# Mutating a minibinder against a Rhizobium TetR/AcrR regulator

The target is a TetR/AcrR family transcriptional regulator from Rhizobium.

Target sequence: MFHTTFGVIRRALRRMRRAAIPCAPSDTSEDRSAPGTRRAAVTNPRRGPSTMPAALIPKEEVLARLLEVFREHGYEGASLADLSEATGLGRSSLYHYFPGGKEEMATSVLAYLDGLLKQALYAPLEKKASPNKKLDAMLAVLDEVYDGGTKACLLERLCASAGRPVIGGPLRRSFDLWLTAFETLGVDAGIPRAVARSRAEDALGRIEGALVVVAGTGNKRVFARALKDVRATLLANKETVAS

Starting binder sequence: GDDDDDDADEAADQAIDDAGVELYPYLFIVRHRLPRAARENGGRIAERLYAAAEFVSFLMEALNEYMKERQRRRQ

Co-folded model of the target and the binder:
């Protein structure tokens, strides 16, 4: 009641403070030229918020921004400058939080993605609800994760860019999280495990293929149709065909 | 009869369970859209939007714990 509500609020505030990452030191500011000669009358570089001033951001948000860089450029194509710009953290701040450098940033991003997959797929799956309602929730959350088909899958982008051997294990684990969630839902719905696994693999292939076609054509309906197909086929009527 | 009452109780439990899973995507969507909005703002507005996202995370955890505890108490 009263103290329960207060405890919830207090915990939330504490978590927000701990999760925040301070803005980068001076590295992203600019120019350290000698005093005197570059005294532009206007030293206030801001006219609207096209480049937001550095702000205290949660660590989860830092990881989300790093993820976007790796999704956009792949592992090899993501420069430290790109990662610094996306997060608002200077290089020294990035190395403070990720001492293993770009490799640690990539594996941390994959761990963050695994958390997202757990929220998208396992949180609904673990609830005691009808299988079709779980599937609807899982697909609705995936639709949000992929922004209706306009965001490429990080796993696909890292696979295509031939990730380093060190991140190959994490990549495999992330794919396994995805496949196992949909396989488990099928088994919970009474579908034999081998069939449930095959359908999970088909669903992943369908979704990944649709994301590629959206990236190439701009037609988001391809992704919407892929999700609809997964909804229609993943749990289809093996139980109702039984004698 | 007693069988009819048991069926009604099971139907109510199923409906509550289904509602919990139906609520989840709304919380997820809000939780992940608030940081997007924060990126388009600065200063105090962004801070408040990040804080709201954390509060929604807390609600998602509370929903999960509620659903787990309901299941444990079923006898």

Every structure here, and every gain, loss or tie in binding, is computed rather than measured.

## Step 1: Phe28His, Arg39Lys and Asn41Tyr

The affinity prediction for Phe28His, Arg39Lys and Asn41Tyr is a steep decline from the running best, currently the starting design. In the binder's first helix, Phe28 rests against target Gln119, Val141 and Val145, and Arg39 forms a salt bridge with target Glu61. Binder Asn41, in a loop, has no lasting partner.

The variant cannot be placed reliably on the target and is dropped. Polar histidine may suit the valines poorly, but any of the mutations could be responsible.

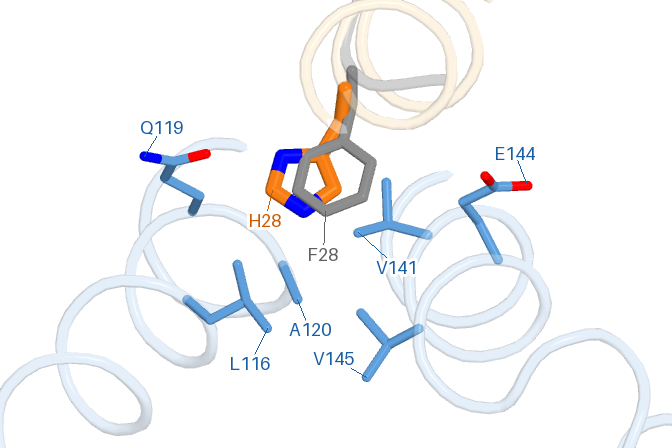
Phe28His is laid onto the earlier pose near target Gln119, Val141 and Val145, with the old side chain gray, the new one orange and target residues blue. Dashes in these pictures mark polar contacts in a single prediction; the text goes by what most predictions agree on, which may be fewer bonds.

## Step 2: Phe28Ser and Gly42Met

With Phe28Ser and Gly42Met in place, the binder is predicted to fall far short of the running best, and its docking is uncertain. Binder Gly42 is a loop residue without a stable contact, so suspicion falls on losing the ring that covers the target's valines, although neither mutation is tested alone. Both are discarded.

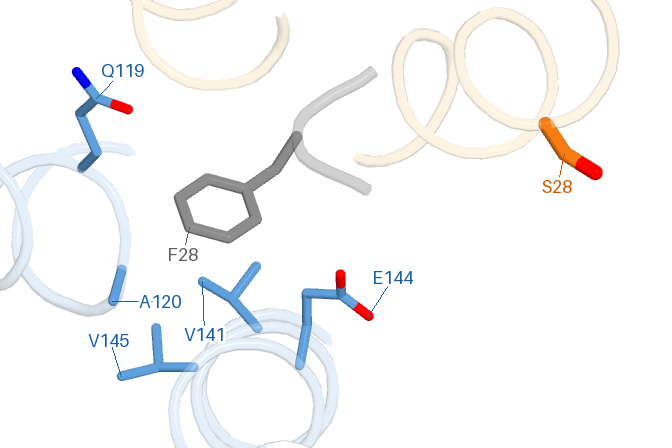
Phe28Ser is overlaid on the earlier pose beside target Gln119, Val141 and Val145.

## Step 3: His32Tyr

Versus the running best, the His32Tyr variant is predicted to be a much weaker binder. His32, in the binder's first helix, lies against target Leu116. Tyrosine yields no trustworthy pose, perhaps because the larger ring does not fit this arrangement. The starting design stands.

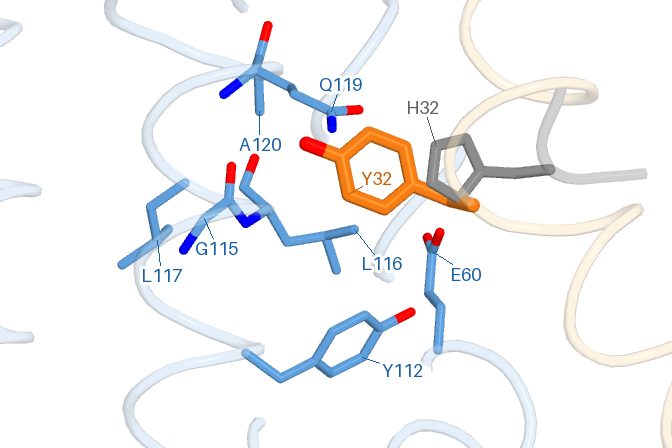
His32Tyr is superimposed on the earlier pose near target Glu60, Leu116 and Gln119.

## Step 4: Arg33Tyr

In the prediction, Arg33Tyr leaves the binder holding the target far less tightly. Binder Arg33 lies along target Glu144 and pairs with its negative charge. Neutral tyrosine cannot replace that salt bridge, which plausibly explains why no clear binding mode emerges. Arginine stays.

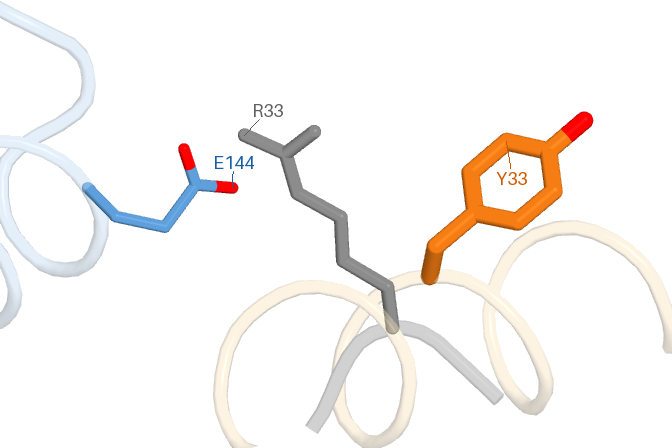
Arg33Tyr is shown with target Glu144.

## Step 5: Asp18Glu and Asn41Trp

Once Asp18Glu and Asn41Trp are introduced, the binder is expected to bind much more loosely. Asp18, in its first helix, hydrogen-bonds to the backbone of target loop residue Ser130 and touches target Lys133. Glutamate's extra carbon could spoil that geometry, or the bulky tryptophan could disturb the binder's loop. The variant has no dependable pose and is set aside.

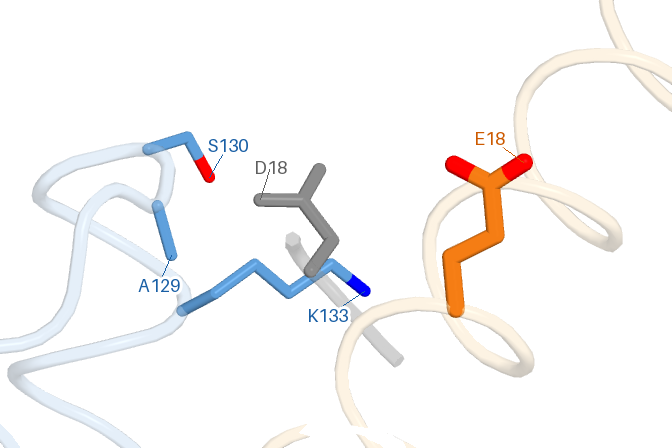
Asp18Glu is laid onto the earlier pose beside target Ala129, Ser130 and Lys133.

## Step 6: Gly20Asn

Should the binder carry Gly20Asn, its predicted affinity rises sharply. Gly20, in the first helix, only grazes target loop residue Lys127, whereas asparagine has a side chain to rest against it.

Further along, binder Pro25 gains contact with target Val141 and binder His32 hydrogen-bonds to target Glu144, while binder Gln71 loses target Lys128. The benefit may therefore come from better seating of the helix as well as the local contact. This variant becomes the running best.

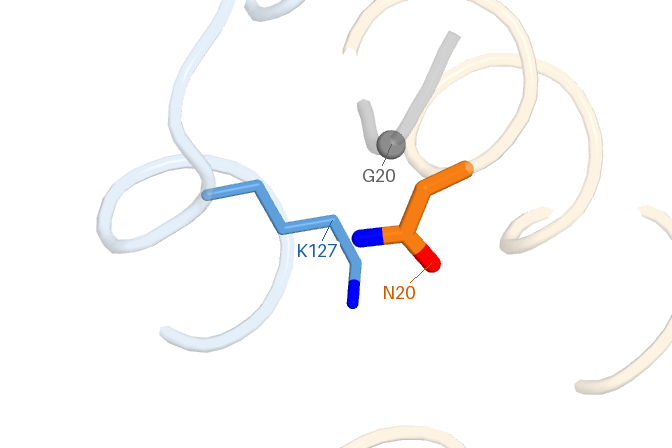
Gly20Asn is shown next to target Lys127.

## Step 7: Phe58Val

The affinity prediction for Phe58Val shows no real departure from the running best. Phe58, in the binder's second helix, contacts target Ala12 and Met16, and valine reaches only Ala12. A smaller hydrophobic group appears sufficient here, but it brings no advantage and is not kept.

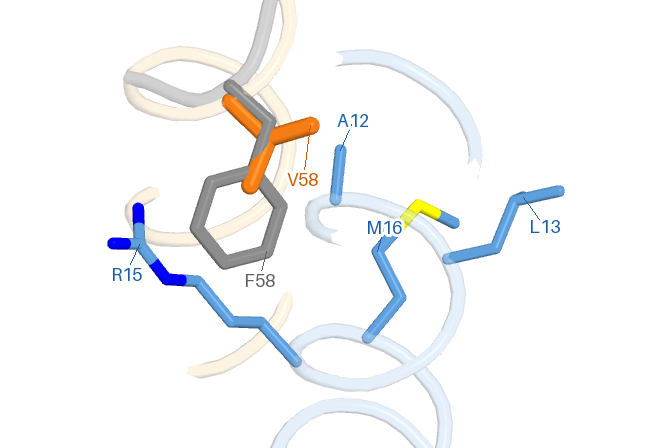
Phe58Val is shown with target Ala12, Leu13, Arg15 and Met16.

## Step 8: Glu22Ser and Glu61Asn

With Glu22Ser and Glu61Asn in place, the modelled binder badly underperforms the running best. Binder Glu22 and Glu61, on different helices, form salt bridges with target Lys133 and Arg15 respectively. Their shorter, neutral replacements scarcely reach those partners.

The pose also shifts, and the losses include the hydrogen bond from binder His32 to target Glu144. Lost charge pairing is a likely cause, though the mutations cannot be separated. Both glutamates stay.

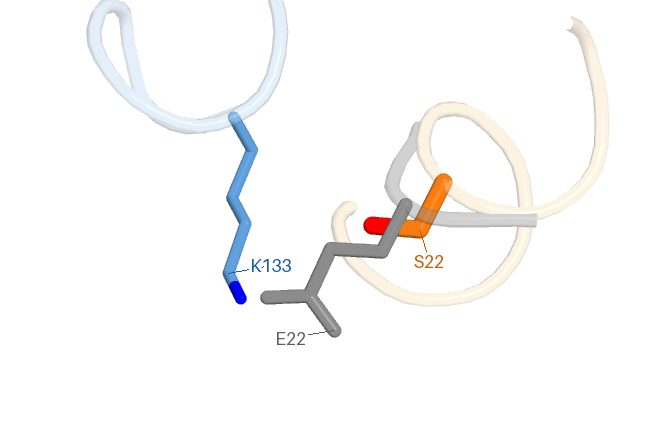
Glu22Ser is shown beside target Lys133.

## Step 9: Arg33Gln, Arg36Lys and Gly43Pro

Versus the running best, the variant with Arg33Gln, Arg36Lys and Gly43Pro is computed to be far weaker, with no convincing placement. Glutamine gives up the charge that pairs with target Glu144, echoing Arg33Tyr. Lysine retains the positive charge that binder Arg36 holds near target Lys151, and proline restricts a binder loop position with no regular target contact. The blame cannot be apportioned, and none is carried forward.

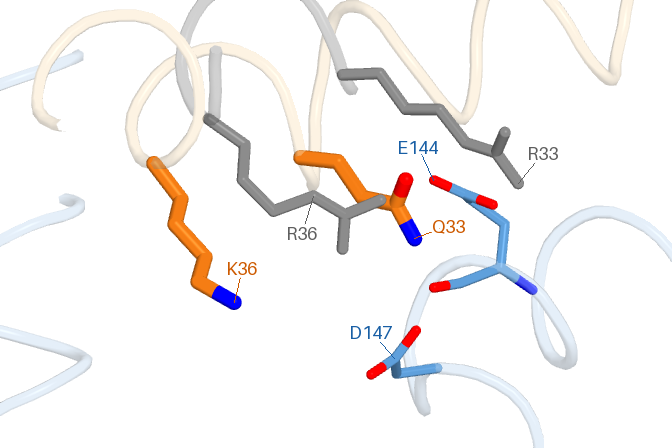
Arg33Gln and Arg36Lys are overlaid on the earlier pose near target Glu144 and Asp147.

## Step 10: Pro25Ala and His32Tyr

Pro25Ala and His32Tyr together are predicted to leave the binder gripping the target more tightly, and both join the running best. Binder Pro25 touches target Ala137, Ala140 and Val141. Alanine keeps only Ala137, but restores a backbone hydrogen-bond donor within the helix. Binder Tyr32 trades histidine's hydrogen bond to target Glu144 for one to the backbone of target Val145, and leans on both residues.

The pose shifts: binder Asp18 gains hydrogen bonding to target Ser130, while binder Asn20 leaves target Lys127. Since His32Tyr alone fares poorly in step 3, Ala25, Asn20 or both may be what lets the ring fit.

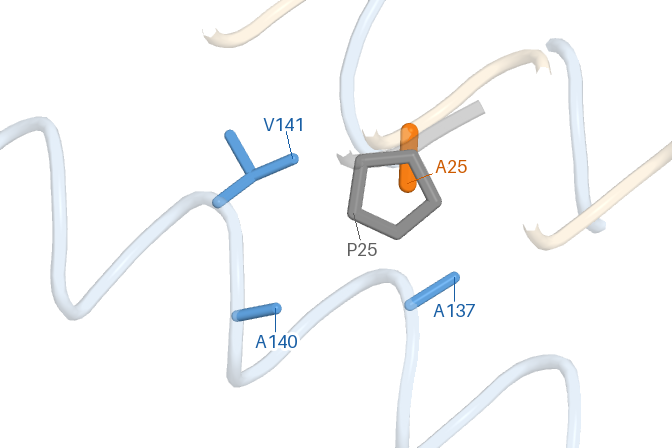
Pro25Ala is shown against target Ala137, Ala140 and Val141.

## Step 11: Val30Thr and Ala62Glu

Once it takes on Val30Thr and Ala62Glu, the binder is predicted to attach far more loosely and finds no definite pose. Val30, in its first helix, has no persistent target contact, and Ala62, in its second, just brushes target Val8. Both mutations add polarity, but these sparse contacts do not explain the loss. Neither is retained.

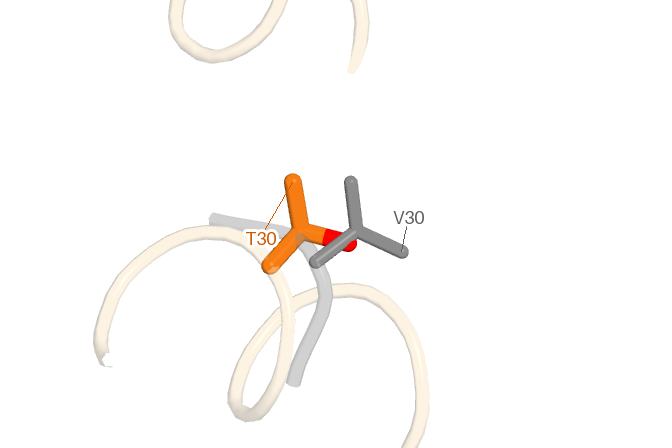
Val30Thr is laid onto the earlier pose, with no target residue near enough to draw.

## Step 12: Tyr26Glu

Should the binder carry Tyr26Glu, its computed affinity falls steeply. Tyr26, in the first helix, makes no consistent contact, while glutamate meets target Val8 and forms a salt bridge with target Arg11. That looks attractive locally, but the binder now sits in a different pose, which may cost more than the new pairing returns. The running best is unchanged.

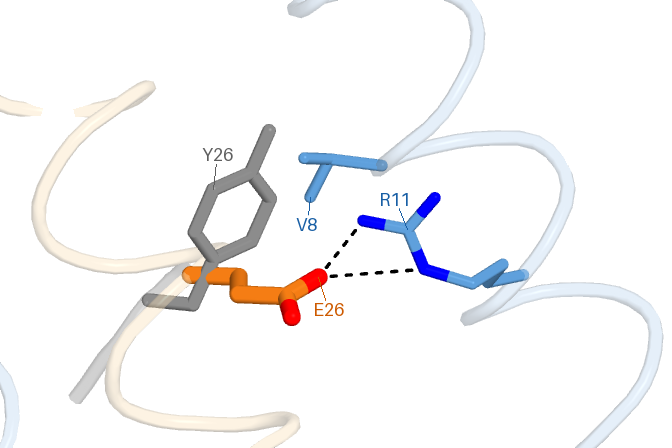
Tyr26Glu appears with target Val8 and Arg11, the old binder laid onto the new pose.

## Step 13: Val30Thr

The affinity prediction for Val30Thr alone is a large decline from the running best, again without a credible pose. This mutation is thus damaging even without Ala62Glu, and valine stays. Direct contacts offer no explanation. Threonine is similar in shape, so its hydroxyl may be unwelcome in hydrophobic surroundings.

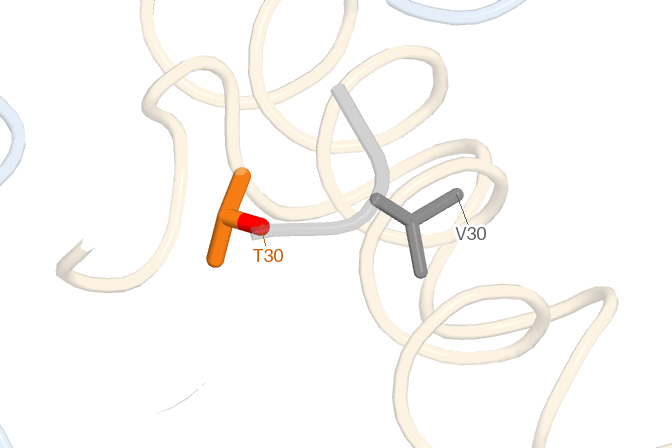
Val30Thr is superimposed on the earlier pose, where no target residue lies close enough to appear.

## Step 14: Ala19Glu, Tyr26Glu and Lys68Asp

With Ala19Glu, Tyr26Glu and Lys68Asp in place, the binder is predicted to outperform the running best, and replaces it. None of the old side chains engages the target steadily. Now salt bridges link binder Glu19 to target Arg15, binder Glu26 to target Arg11, and binder Asp68, in the second helix, to target Lys127.

As the pose shifts, binder Asn20 hydrogen-bonds to target Arg15, and binder Leu23 and Leu27 settle against target Ala12 and Val8 respectively. Tyr26Glu makes the same contacts as in step 12, so its companions may support that pairing or simply outweigh its cost.

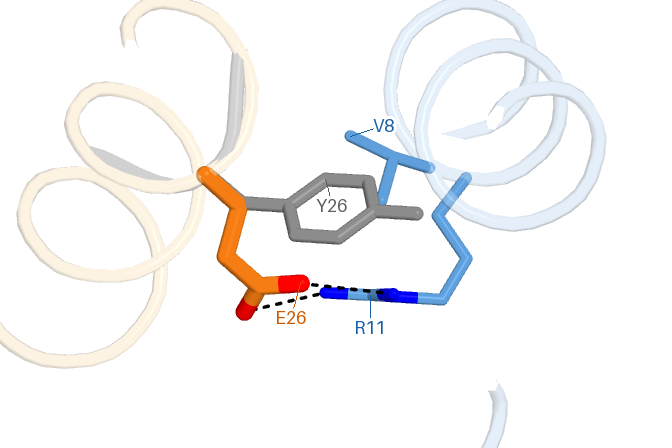
Tyr26Glu is shown near target Val8 and Arg11, with the old binder overlaid on the new pose.

## Step 15: Asn64Asp and Gln75Arg

Versus the running best, the variant with Asn64Asp and Gln75Arg is expected to bind about equally well. Binder position 64 exchanges a hydrogen bond to target Lys127 for a salt bridge, perhaps adding little because binder Asp68 already pairs with that lysine. At the binder's terminus, glutamine and arginine alike only skim target Lys128. Neither mutation is kept.

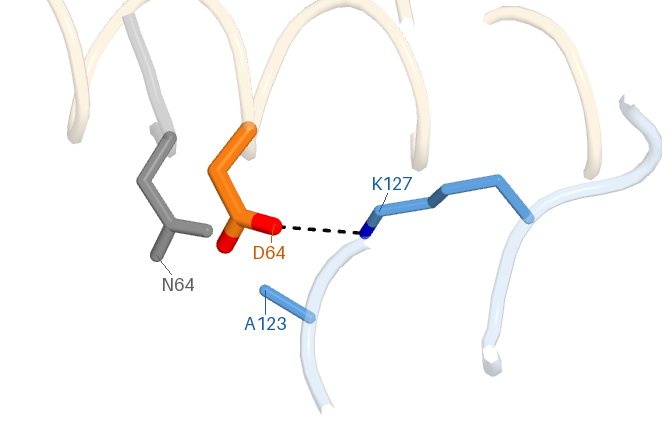
Asn64Asp is shown with target Ala123 and Lys127.

## The resulting design

The overall best comes from step 14 and is predicted to bind far better than the start, with a confidently modelled interface. It carries Ala19Glu, Gly20Asn, Pro25Ala, Tyr26Glu, His32Tyr and Lys68Asp.

Final sequence: GDDDDDDADEAADQAIDDENVELYAELFIVRYRLPRAARENGGRIAERLYAAAEFVSFLMEALNEYMDERQRRRQ

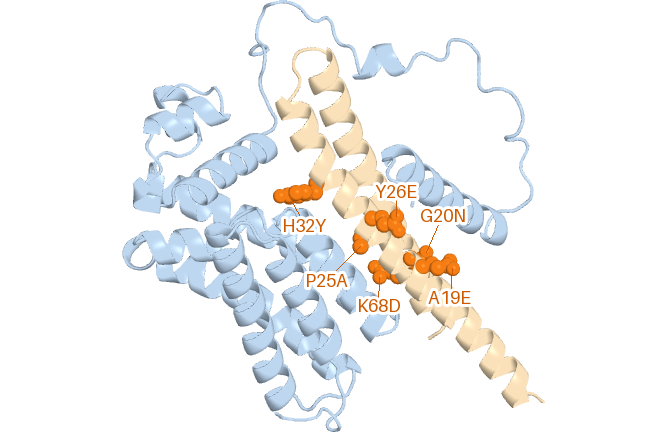
The final complex shows the target in pale blue and the binder in pale orange, with side chains that differ from the start as orange spheres.

## What this target wants from a binder

The predictions favor an interface carried largely by the binder's first helix. Its Phe28, Ile29 and Tyr32 cover the hydrophobic patch around target Val141 and Val145, with tyrosine favored only alongside Ala25 and Asn20. Its Leu23, Leu27 and Val30 supply nonpolar contact around target Val8 and Ala12.

Around these patches, the models favor complementary charge: binder Arg33 for target Glu144, binder Arg39 for target Glu61, and acids at binder positions 19, 26 and 68, introduced together, for target Arg15, Arg11 and Lys127. Short polar side chains suit binder positions 18 and 20, where Gly20Asn is the only gain traced to a single mutation.

The predictions argue against neutralizing binder Arg33, putting threonine at position 30, or adding Glu26 alone. Less certainly, because the evidence comes from combined mutations, they discourage replacing binder Phe28 with a polar residue, lengthening its Asp18, or stripping the charges from its Glu22 and Glu61.